The target was ribosome-binding factor A from Elusimicrobiota.

Target sequence: MIDRIKRLEALFLEEISTIISKMISTGSFKGFVTITGVRISKDLRTAQVRYSVFGSVEDRITTQEKLSILRSEIGAMLRHRLHLKRIPSFTFVYDDTPEKASKVETIFSVIEKEKNADK

Starting minibinder sequence: QPKPSKRTYRRQLREIAKYKKKLRKAAKKAGGEYAEAYRLMIRELSMQYREIKRNLKKAIANGDPEEDQ

Backbone model:
């Protein structure tokens, strides 16, 4: 059954989101970081933590750097909060899903402006 | 990292509200996989909003600075 891994992925997503939210509220990040997914390997050895950033391109770049620096601390906090003997070795992977939707929103907004200008 | 000022907390709350509004509009326009992603992001931004609001209330009660230091 894969249900065990999916439950762990959901739990990791929730706990990492909580950790990040607290770090944002104490000024650790300039942009707003959202965790969009967690994928844990079947052997439980590795994980990918997908994230997005609201803000400028500079905010995205600085966030990526801060997440890399903070990864070990985030892992320690996660292990402590979940009472796990070990956790998967995880990495942060940028999720461009919001950028794709922004492009759709932007394109739609341009079309509306063109319609209004034709009046 | 220095603690944000009351002004910074208020700005963050306004920015989150703006981003959530954009995400709700995008979720209505987007197909299934994008809509689900937007709903997750809205939940996370709502959590961040609550944390920042709590910290602002504490900052007001403690008489913390209006400006960052």
């Amino acid at each position: 059954m894969i249900d065990r891994i999916k439950r762990l992925e959901a739990l990791f997503l929730e706990e990492i989101s909580t950790i990040i939210s607290k770090m944002i509220s104490t000024g650790s990040f300039k942009g707003f970081v959202t965790i969009t997914g967690v994928r844990i390997s079947k052997d439980l050895r590795t994980a990918q933590v997908r994230y997005s950033v609201f803000g400028s391109v500079e905010d995205r770049i600085t966030t990526q750097e801060k997440l890399s620096i903070l990864r070990s601390e985030i892992g320690a906090m996660l292990r402590h909060r979940l009472h796990l003997k070990r956790i998967p070795s995880f990495t942060f992977v940028y999720d461009d899903t919001p950028e794709k939707a922004s492009k759709v929103e932007t394109i739609f907004s341009v079309i509306e402006k063109e319609k209004n200008a034709d009046k | 990292q220095p603690k944000p000022s009351k002004r910074t907390y208020r700005r963050q709350l306004r920015e989150i509200a703006k981003y959530k509004k954009k995400l709700r509009k995008a979720a209505k326009k987007a197909g299934g996989e994008y809509a689900e992603a937007y709903r997750l992001m809205i939940r996370e931004l709502s959590m961040q909003y609550r944390e920042i609001k709590r910290n602002l209330k504490k900052a007001i009660a403690n008489g913390d600075p209006e400006e960052d230091q």

All structures, and all judgments of whether a mutation strengthened, weakened or preserved binding, were computed rather than measured.

## Glutamate at position 41

The first candidate carried glutamate in place of Met41. Relative to the starting design, which served as the parent, its predicted affinity was greatly lowered. Met41, on the binder's second helix, had rested against the target's Thr36, Phe54 and Pro98, whereas the mutant could not be placed reliably. Burying a charge in this largely nonpolar patch was probably too costly.

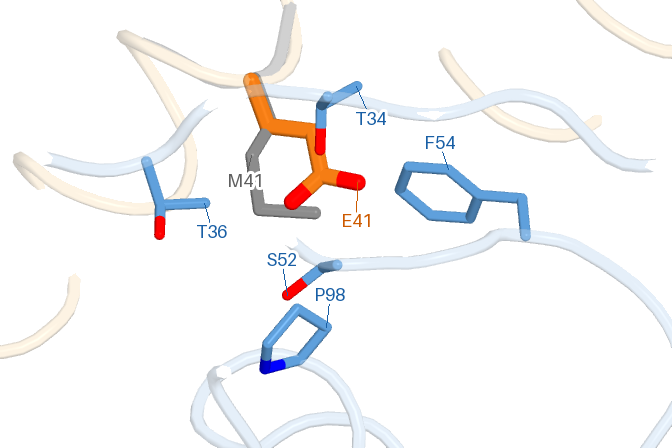
Glutamate (orange) in place of Met41 (gray), laid onto the parent's pose, with target residues including Thr36, Phe54 and Pro98 in blue. Here and below, any dashes link polar atoms that lie close in one sampled model; the text follows the consensus of the predictions, so the two can differ.

## Methionine at position 23

Against the target, methionine in place of Leu23 made for an essentially unchanged binder in the prediction, and the parent was retained. Both side chains reached from the first helix to the target's Phe54, suggesting that this contact could be served by either of two similarly sized hydrophobic residues. The binder's Tyr38 also gained a hydrogen bond to the backbone of target Pro98, without evident benefit.

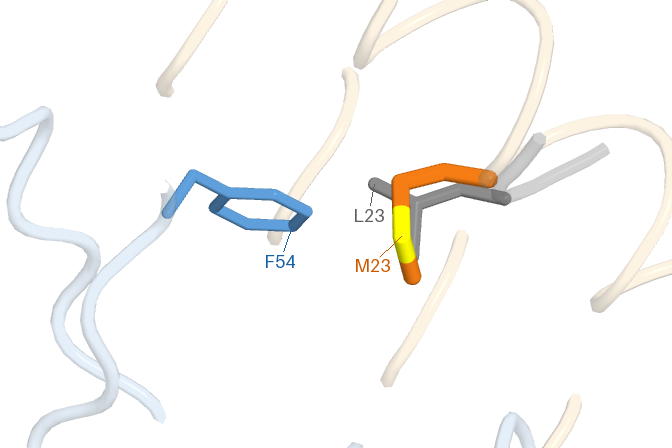
Methionine in place of Leu23, beside the target's Phe54.

## Aspartate at position 38

Against the parent, the candidate with aspartate in place of Tyr38 lost heavily on predicted affinity. The tyrosine, on the second helix, had lain against the target's Ala101; with aspartate, no dependable complex emerged. A short, charged side chain presumably could not replace the nonpolar surface of the ring.

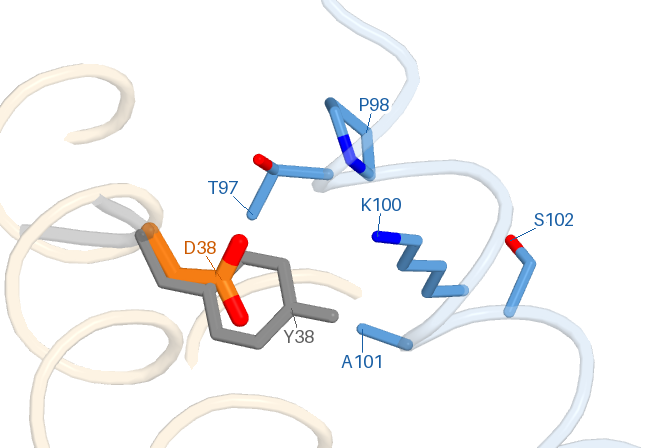
Aspartate in place of Tyr38, laid onto the parent's pose near target Pro98 and Ala101.

## Leucine at position 26

Leucine in place of Ala26 seemed inconsequential for predicted binding and was not carried forward. This first-helix alanine had made no persistent contact with the target. Leucine reached the target's Ser102, and the binder's Gln48 gained a backbone hydrogen bond with target Ser21. A small polar serine may have offered leucine too little hydrophobic surface to matter.

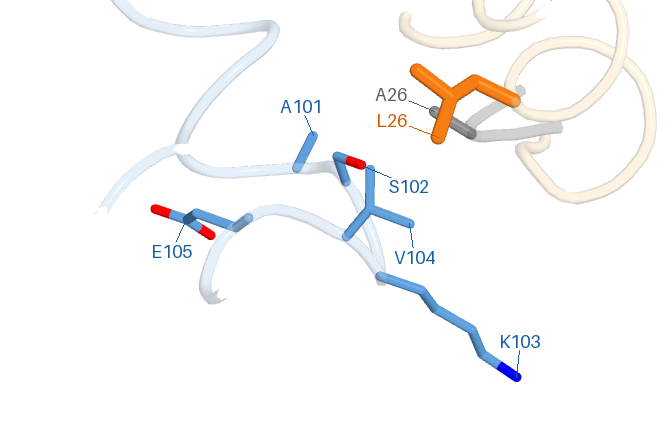
Leucine in place of Ala26, with the target segment from Ala101 to Glu105.

## Isoleucine at position 41

With isoleucine in place of Met41, the candidate ended up a weaker binder by prediction. Its position on the target was uncertain, so methionine's contacts with target Thr36, Phe54 and Pro98 had no clear counterpart. Together with the glutamate result, this suggested that hydrophobicity alone was insufficient, and that the site suited the long, flexible methionine better than a shorter, β-branched residue.

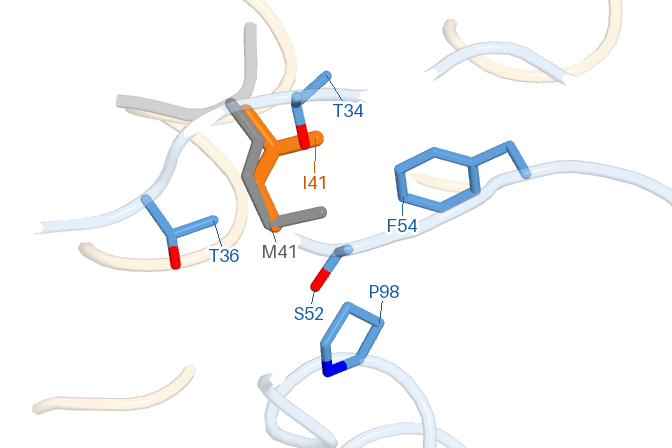
Isoleucine in place of Met41, near target Thr34, Thr36, Ser52, Phe54 and Pro98.

## Phenylalanine at position 12

The candidate with phenylalanine in place of Gln12 lost a great deal of predicted affinity. Gln12, on the first helix, had touched the target's Phe32. Although aromatic rings often pack well together, the mutant yielded no convincing bound arrangement. This particular ring may have fitted poorly, but the contacts did not establish a cause.

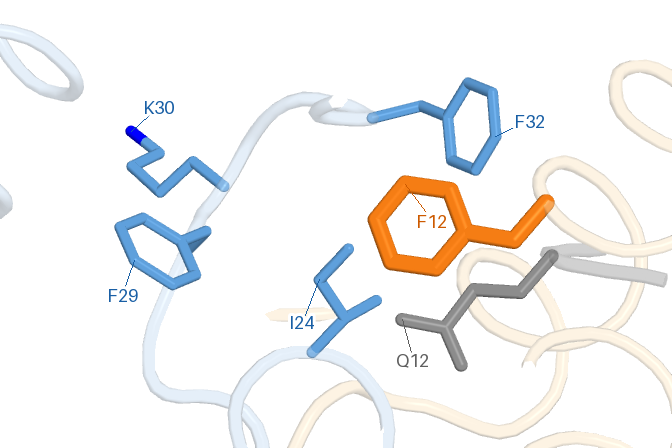
Phenylalanine in place of Gln12, with target Ile24, Phe29, Lys30 and Phe32.

## Glutamate at position 48

The next candidate had glutamate in place of Gln48. Relative to the parent, its computed affinity was lowered. From the second helix, Gln48 had packed against target Ser21 and Ile24 and hydrogen-bonded to the backbone of target Val33; the mutant's binding mode was unresolved. Glutamate has nearly the same shape but is charged and cannot donate a hydrogen bond, so the neutral amide probably mattered.

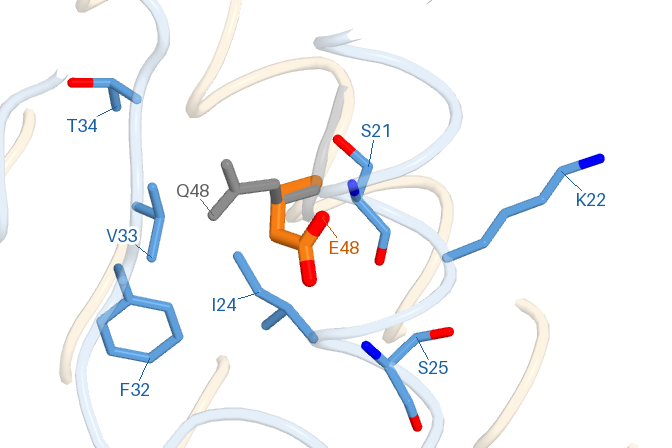
Glutamate in place of Gln48, laid onto the parent's pose beside target Ser21, Ile24 and Val33.

## Phenylalanine at position 16

Phenylalanine in place of Ile16 made for a far worse predicted binder. Ile16 had met the target's Phe32 alongside its first-helix neighbors Gln12, Glu15 and Tyr19. The mutant could not be positioned with confidence, perhaps because a rigid ring crowded this already occupied region.

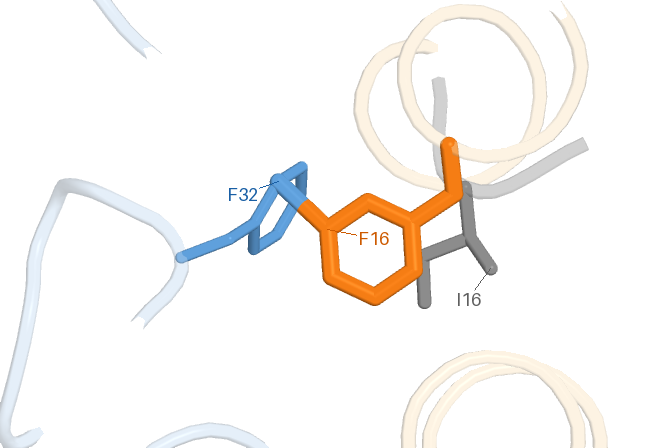
Phenylalanine in place of Ile16, next to the target's Phe32.

## Valine at position 45

Compared with the parent, the candidate with valine in place of Leu45 lost by a wide margin on modelled affinity. Leu45 had extended from the second helix onto Thr34 and Phe54 in the target's strands, and no trustworthy complex was obtained without it. Valine is shorter and less favorable in a helix, and either property could have contributed.

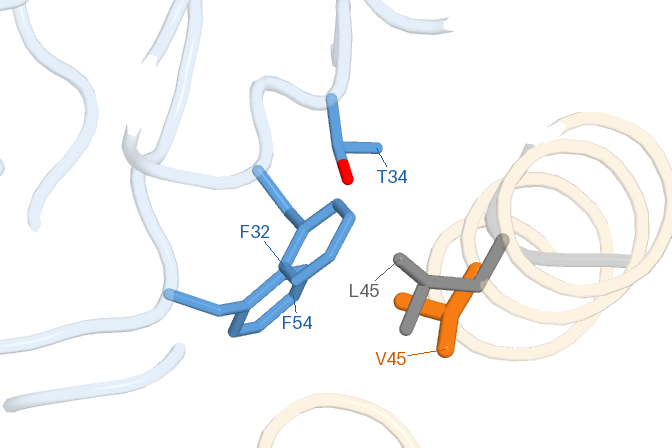
Valine in place of Leu45, with target Phe32, Thr34 and Phe54.

## Histidine at position 52

When introduced into the parent, histidine in place of Ile52 appeared unfavorable to predicted binding. The isoleucine, late in the second helix, had leaned on the target's Ser25, while the mutant had no well-defined placement. A flat, polar imidazole may have been a poor substitute for that aliphatic packing.

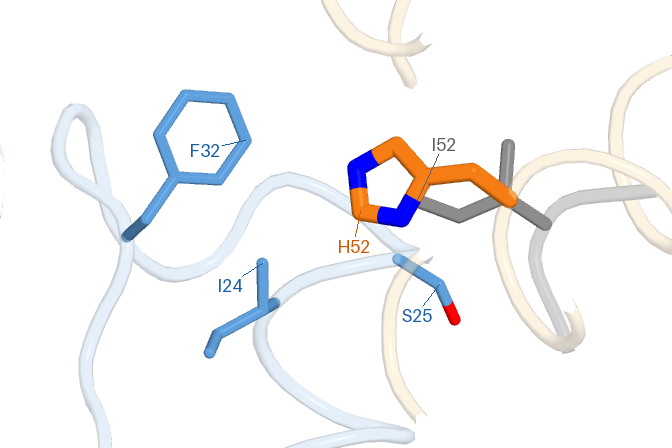
Histidine in place of Ile52, near target Ile24, Ser25 and Phe32.

## Phenylalanine at position 38

With phenylalanine in place of Tyr38, the binder ended up stronger in the prediction, and this candidate became the parent. Tyrosine had contacted the target's Ala101, whereas phenylalanine settled against its Pro98. Removing the hydroxyl plausibly let the ring sit more comfortably on this nonpolar surface, a reading consistent with the large penalty for aspartate.

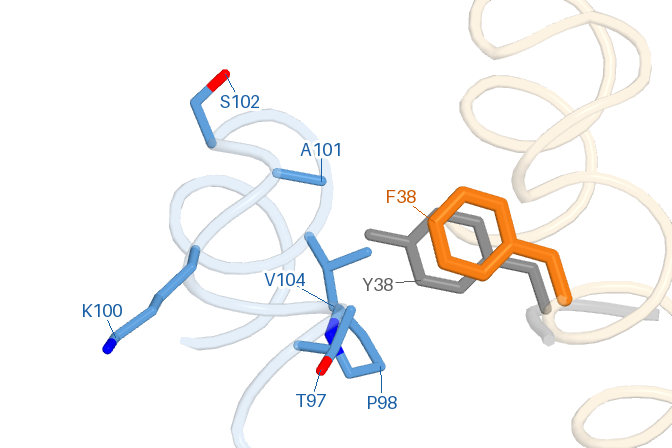
Phenylalanine in place of Tyr38, with target residues including Thr97, Pro98 and Ala101.

## Valine at position 30

The candidate with valine in place of Ala30 kept roughly the predicted affinity of the new parent and was not adopted. Alanine, in a binder loop, had no lasting contact with the target, and valine only grazed the target's Phe108. So marginal a contact probably buried little surface.

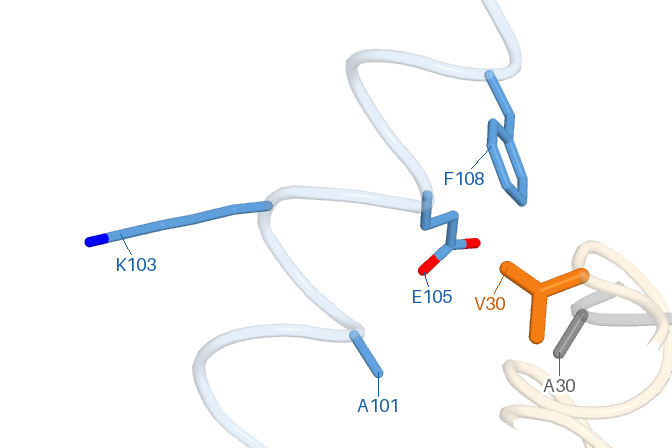
Valine in place of Ala30, with target Ala101, Lys103, Glu105 and Phe108.

## Tryptophan at position 12

Another candidate carried tryptophan in place of Gln12. Relative to the parent, its predicted affinity was raised, and the mutation was carried forward with Phe38. Tryptophan preserved the contact with target Phe32 and extended to target Gly27, which the binder's Pro4 ceased to touch. Glycine leaves its backbone exposed, and the broad indole may have covered a surface that phenylalanine at position 12 could not reach. The two aromatic residues were tested in different parents, however, which limited the comparison.

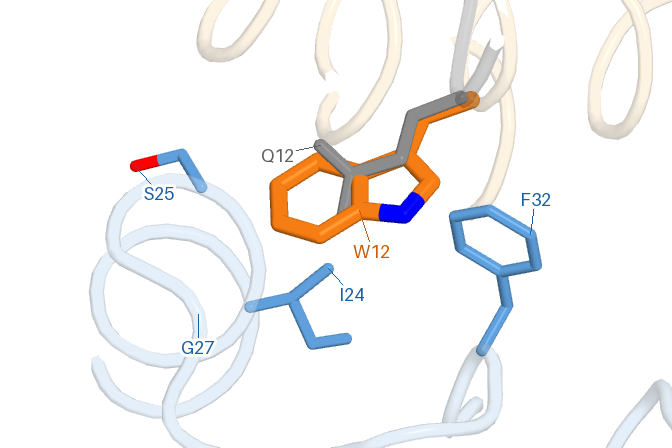
Tryptophan in place of Gln12, beside target Ile24, Ser25, Gly27 and Phe32.

## Glycine at position 19

Against the target, glycine in place of Tyr19 made for a much poorer binder, as computed. This first-helix tyrosine had spanned the target's Phe32 and Phe54, and without it the complex could not be modelled reliably. Glycine removed the aromatic bridge and may also have destabilized the helix.

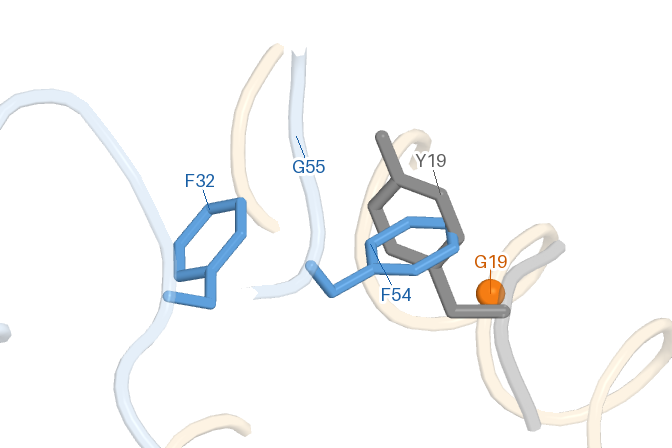
Glycine in place of Tyr19, with target Phe32, Phe54 and Gly55.

## Lysine at position 54

Against the parent, the candidate with lysine in place of the binder's Arg54 won on predicted affinity and became the new parent. Neither residue at this second-helix position made steady contact with the target, and the positive charge was conserved. The binder's Glu44 regained packing against target Ser17, a contact also seen in the starting design, but the contacts offered no clear explanation for the improvement.

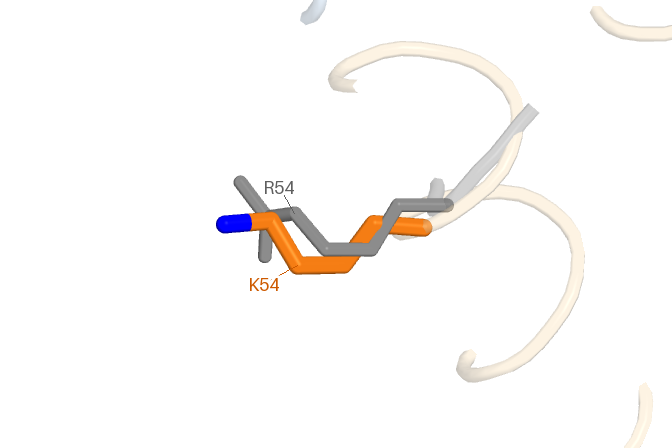
Lysine in place of the binder's Arg54, with no target residue close enough to be drawn.

## Leucine at position 37

Leucine in place of Ala37 seemed favorable to predicted binding and was incorporated into the parent. Alanine had not engaged the target consistently, whereas leucine reached from the second helix to target Thr36, Thr97 and Pro98. It probably filled vacant space one turn from the binder's Met41, where threonine methyl groups and the proline ring offered nonpolar surface.

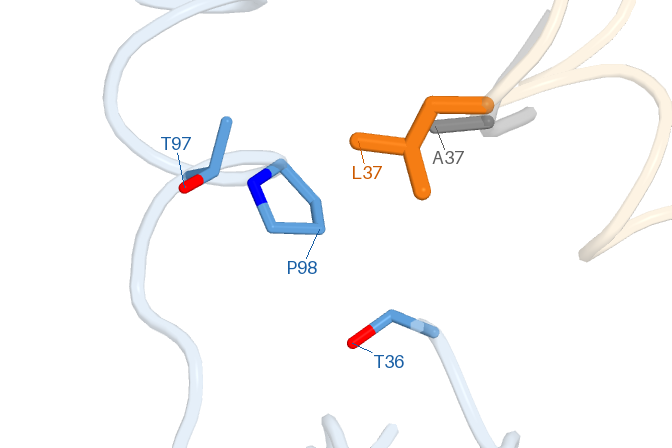
Leucine in place of Ala37, with target Thr36, Thr97 and Pro98.

## Tryptophan at position 48

With tryptophan in place of Gln48, the candidate ended up a weaker predicted binder. Tryptophan kept the packing against target Ser21 and Ile24 and the hydrogen bond to the Val33 backbone, and added packing against target Ile20, Phe29, Phe32 and Val33. The binder's Met47 also reached target Ser17, and its Glu51 formed a salt bridge with target Lys22.

However, the binder's Ile52 shifted from target Ser25 to Ile24, and its Pro4 and Trp12 lost target Thr26 and Gly27, respectively. The bulky ring may have disturbed the neighboring fit at a cost that the new contacts did not repay.

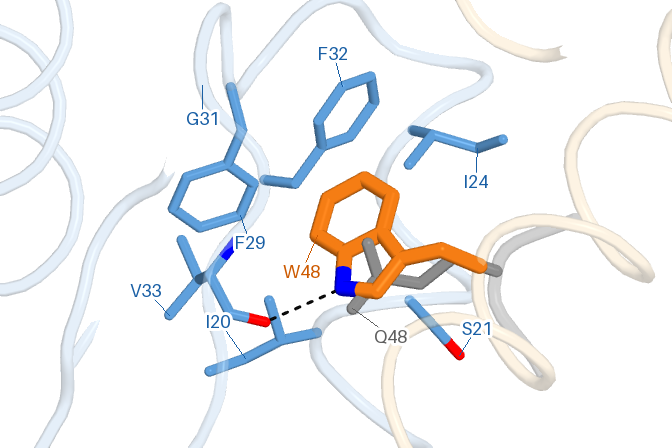
Tryptophan in place of Gln48, among target residues including Ile20, Ser21, Ile24, Phe29, Phe32 and Val33.

## Tryptophan at position 45

The candidate with tryptophan in place of Leu45 lost predicted affinity sharply. Leucine had packed against target Thr34 and Phe54; tryptophan retained Phe54, reached Phe32 and hydrogen-bonded to Thr34, while the binder's Met47 gained target Ser17. Yet the binder's Trp12 lost target Phe32, and its Tyr19 and Leu23 lost target Phe54. The indole apparently displaced the first helix from these rings. Taken with the valine result, this implied a site closely matched to the size of leucine.

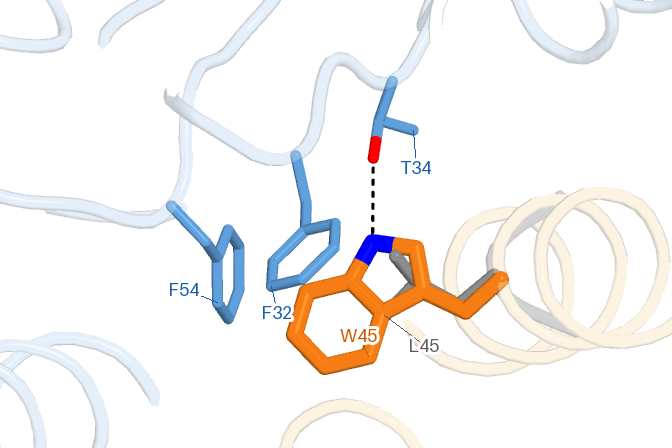
Tryptophan in place of Leu45, with target Phe32, Thr34 and Phe54.

## The final design and the target's preferences

The best design combined tryptophan in place of Gln12, leucine in place of Ala37, phenylalanine in place of Tyr38 and lysine in place of Arg54. It was predicted to bind far better than the starting design, with a confidently modelled interface.

Final sequence: QPKPSKRTYRRWLREIAKYKKKLRKAAKKAGGEYAELFRLMIRELSMQYREIKKNLKKAIANGDPEEDQ

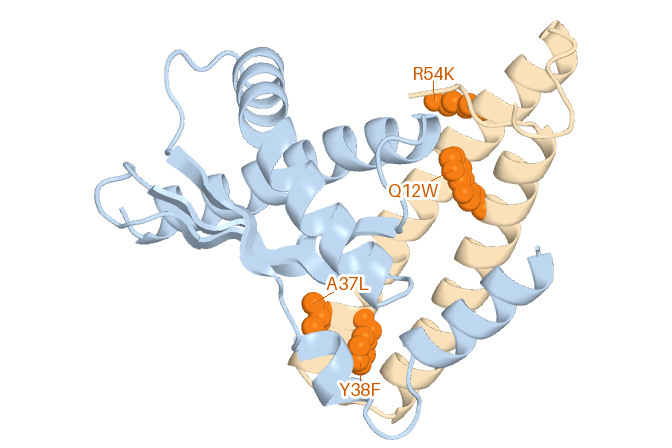
The whole final complex, with the target in pale blue, the binder in pale orange and the side chains that differ from the start as orange spheres.

In the final model, the first helix also engaged the target's C-terminal helix. The binder's Arg11 and Arg14 formed salt bridges with target Asp118, as did its Lys18 with target Glu114, and its Tyr19 reached target Ile107 and Ile111. These contacts could not be assigned to any single mutation.

Overall, the predictions favored a binder that covered the target's Phe32 and Phe54 with closely fitted hydrophobic side chains: tryptophan at 12, isoleucine at 16, tyrosine at 19, leucine or methionine at 23, methionine at 41 and leucine at 45. Around target Pro98, they favored leucine at 37 and phenylalanine at 38. Along the more polar edge, glutamine was preferred at 48 and isoleucine at 52, flanked by hydrogen bonds from the binder's Glu44 and Asn55, which were not varied. Lysine was favored at binder position 54 for reasons that remained unclear. The predictions argued against negative charge at 38, 41 or 48, shorter side chains at 19, 41 or 45, phenylalanine at 12 or 16, histidine at 52, and tryptophan at 45 or 48, even where it brought new contacts.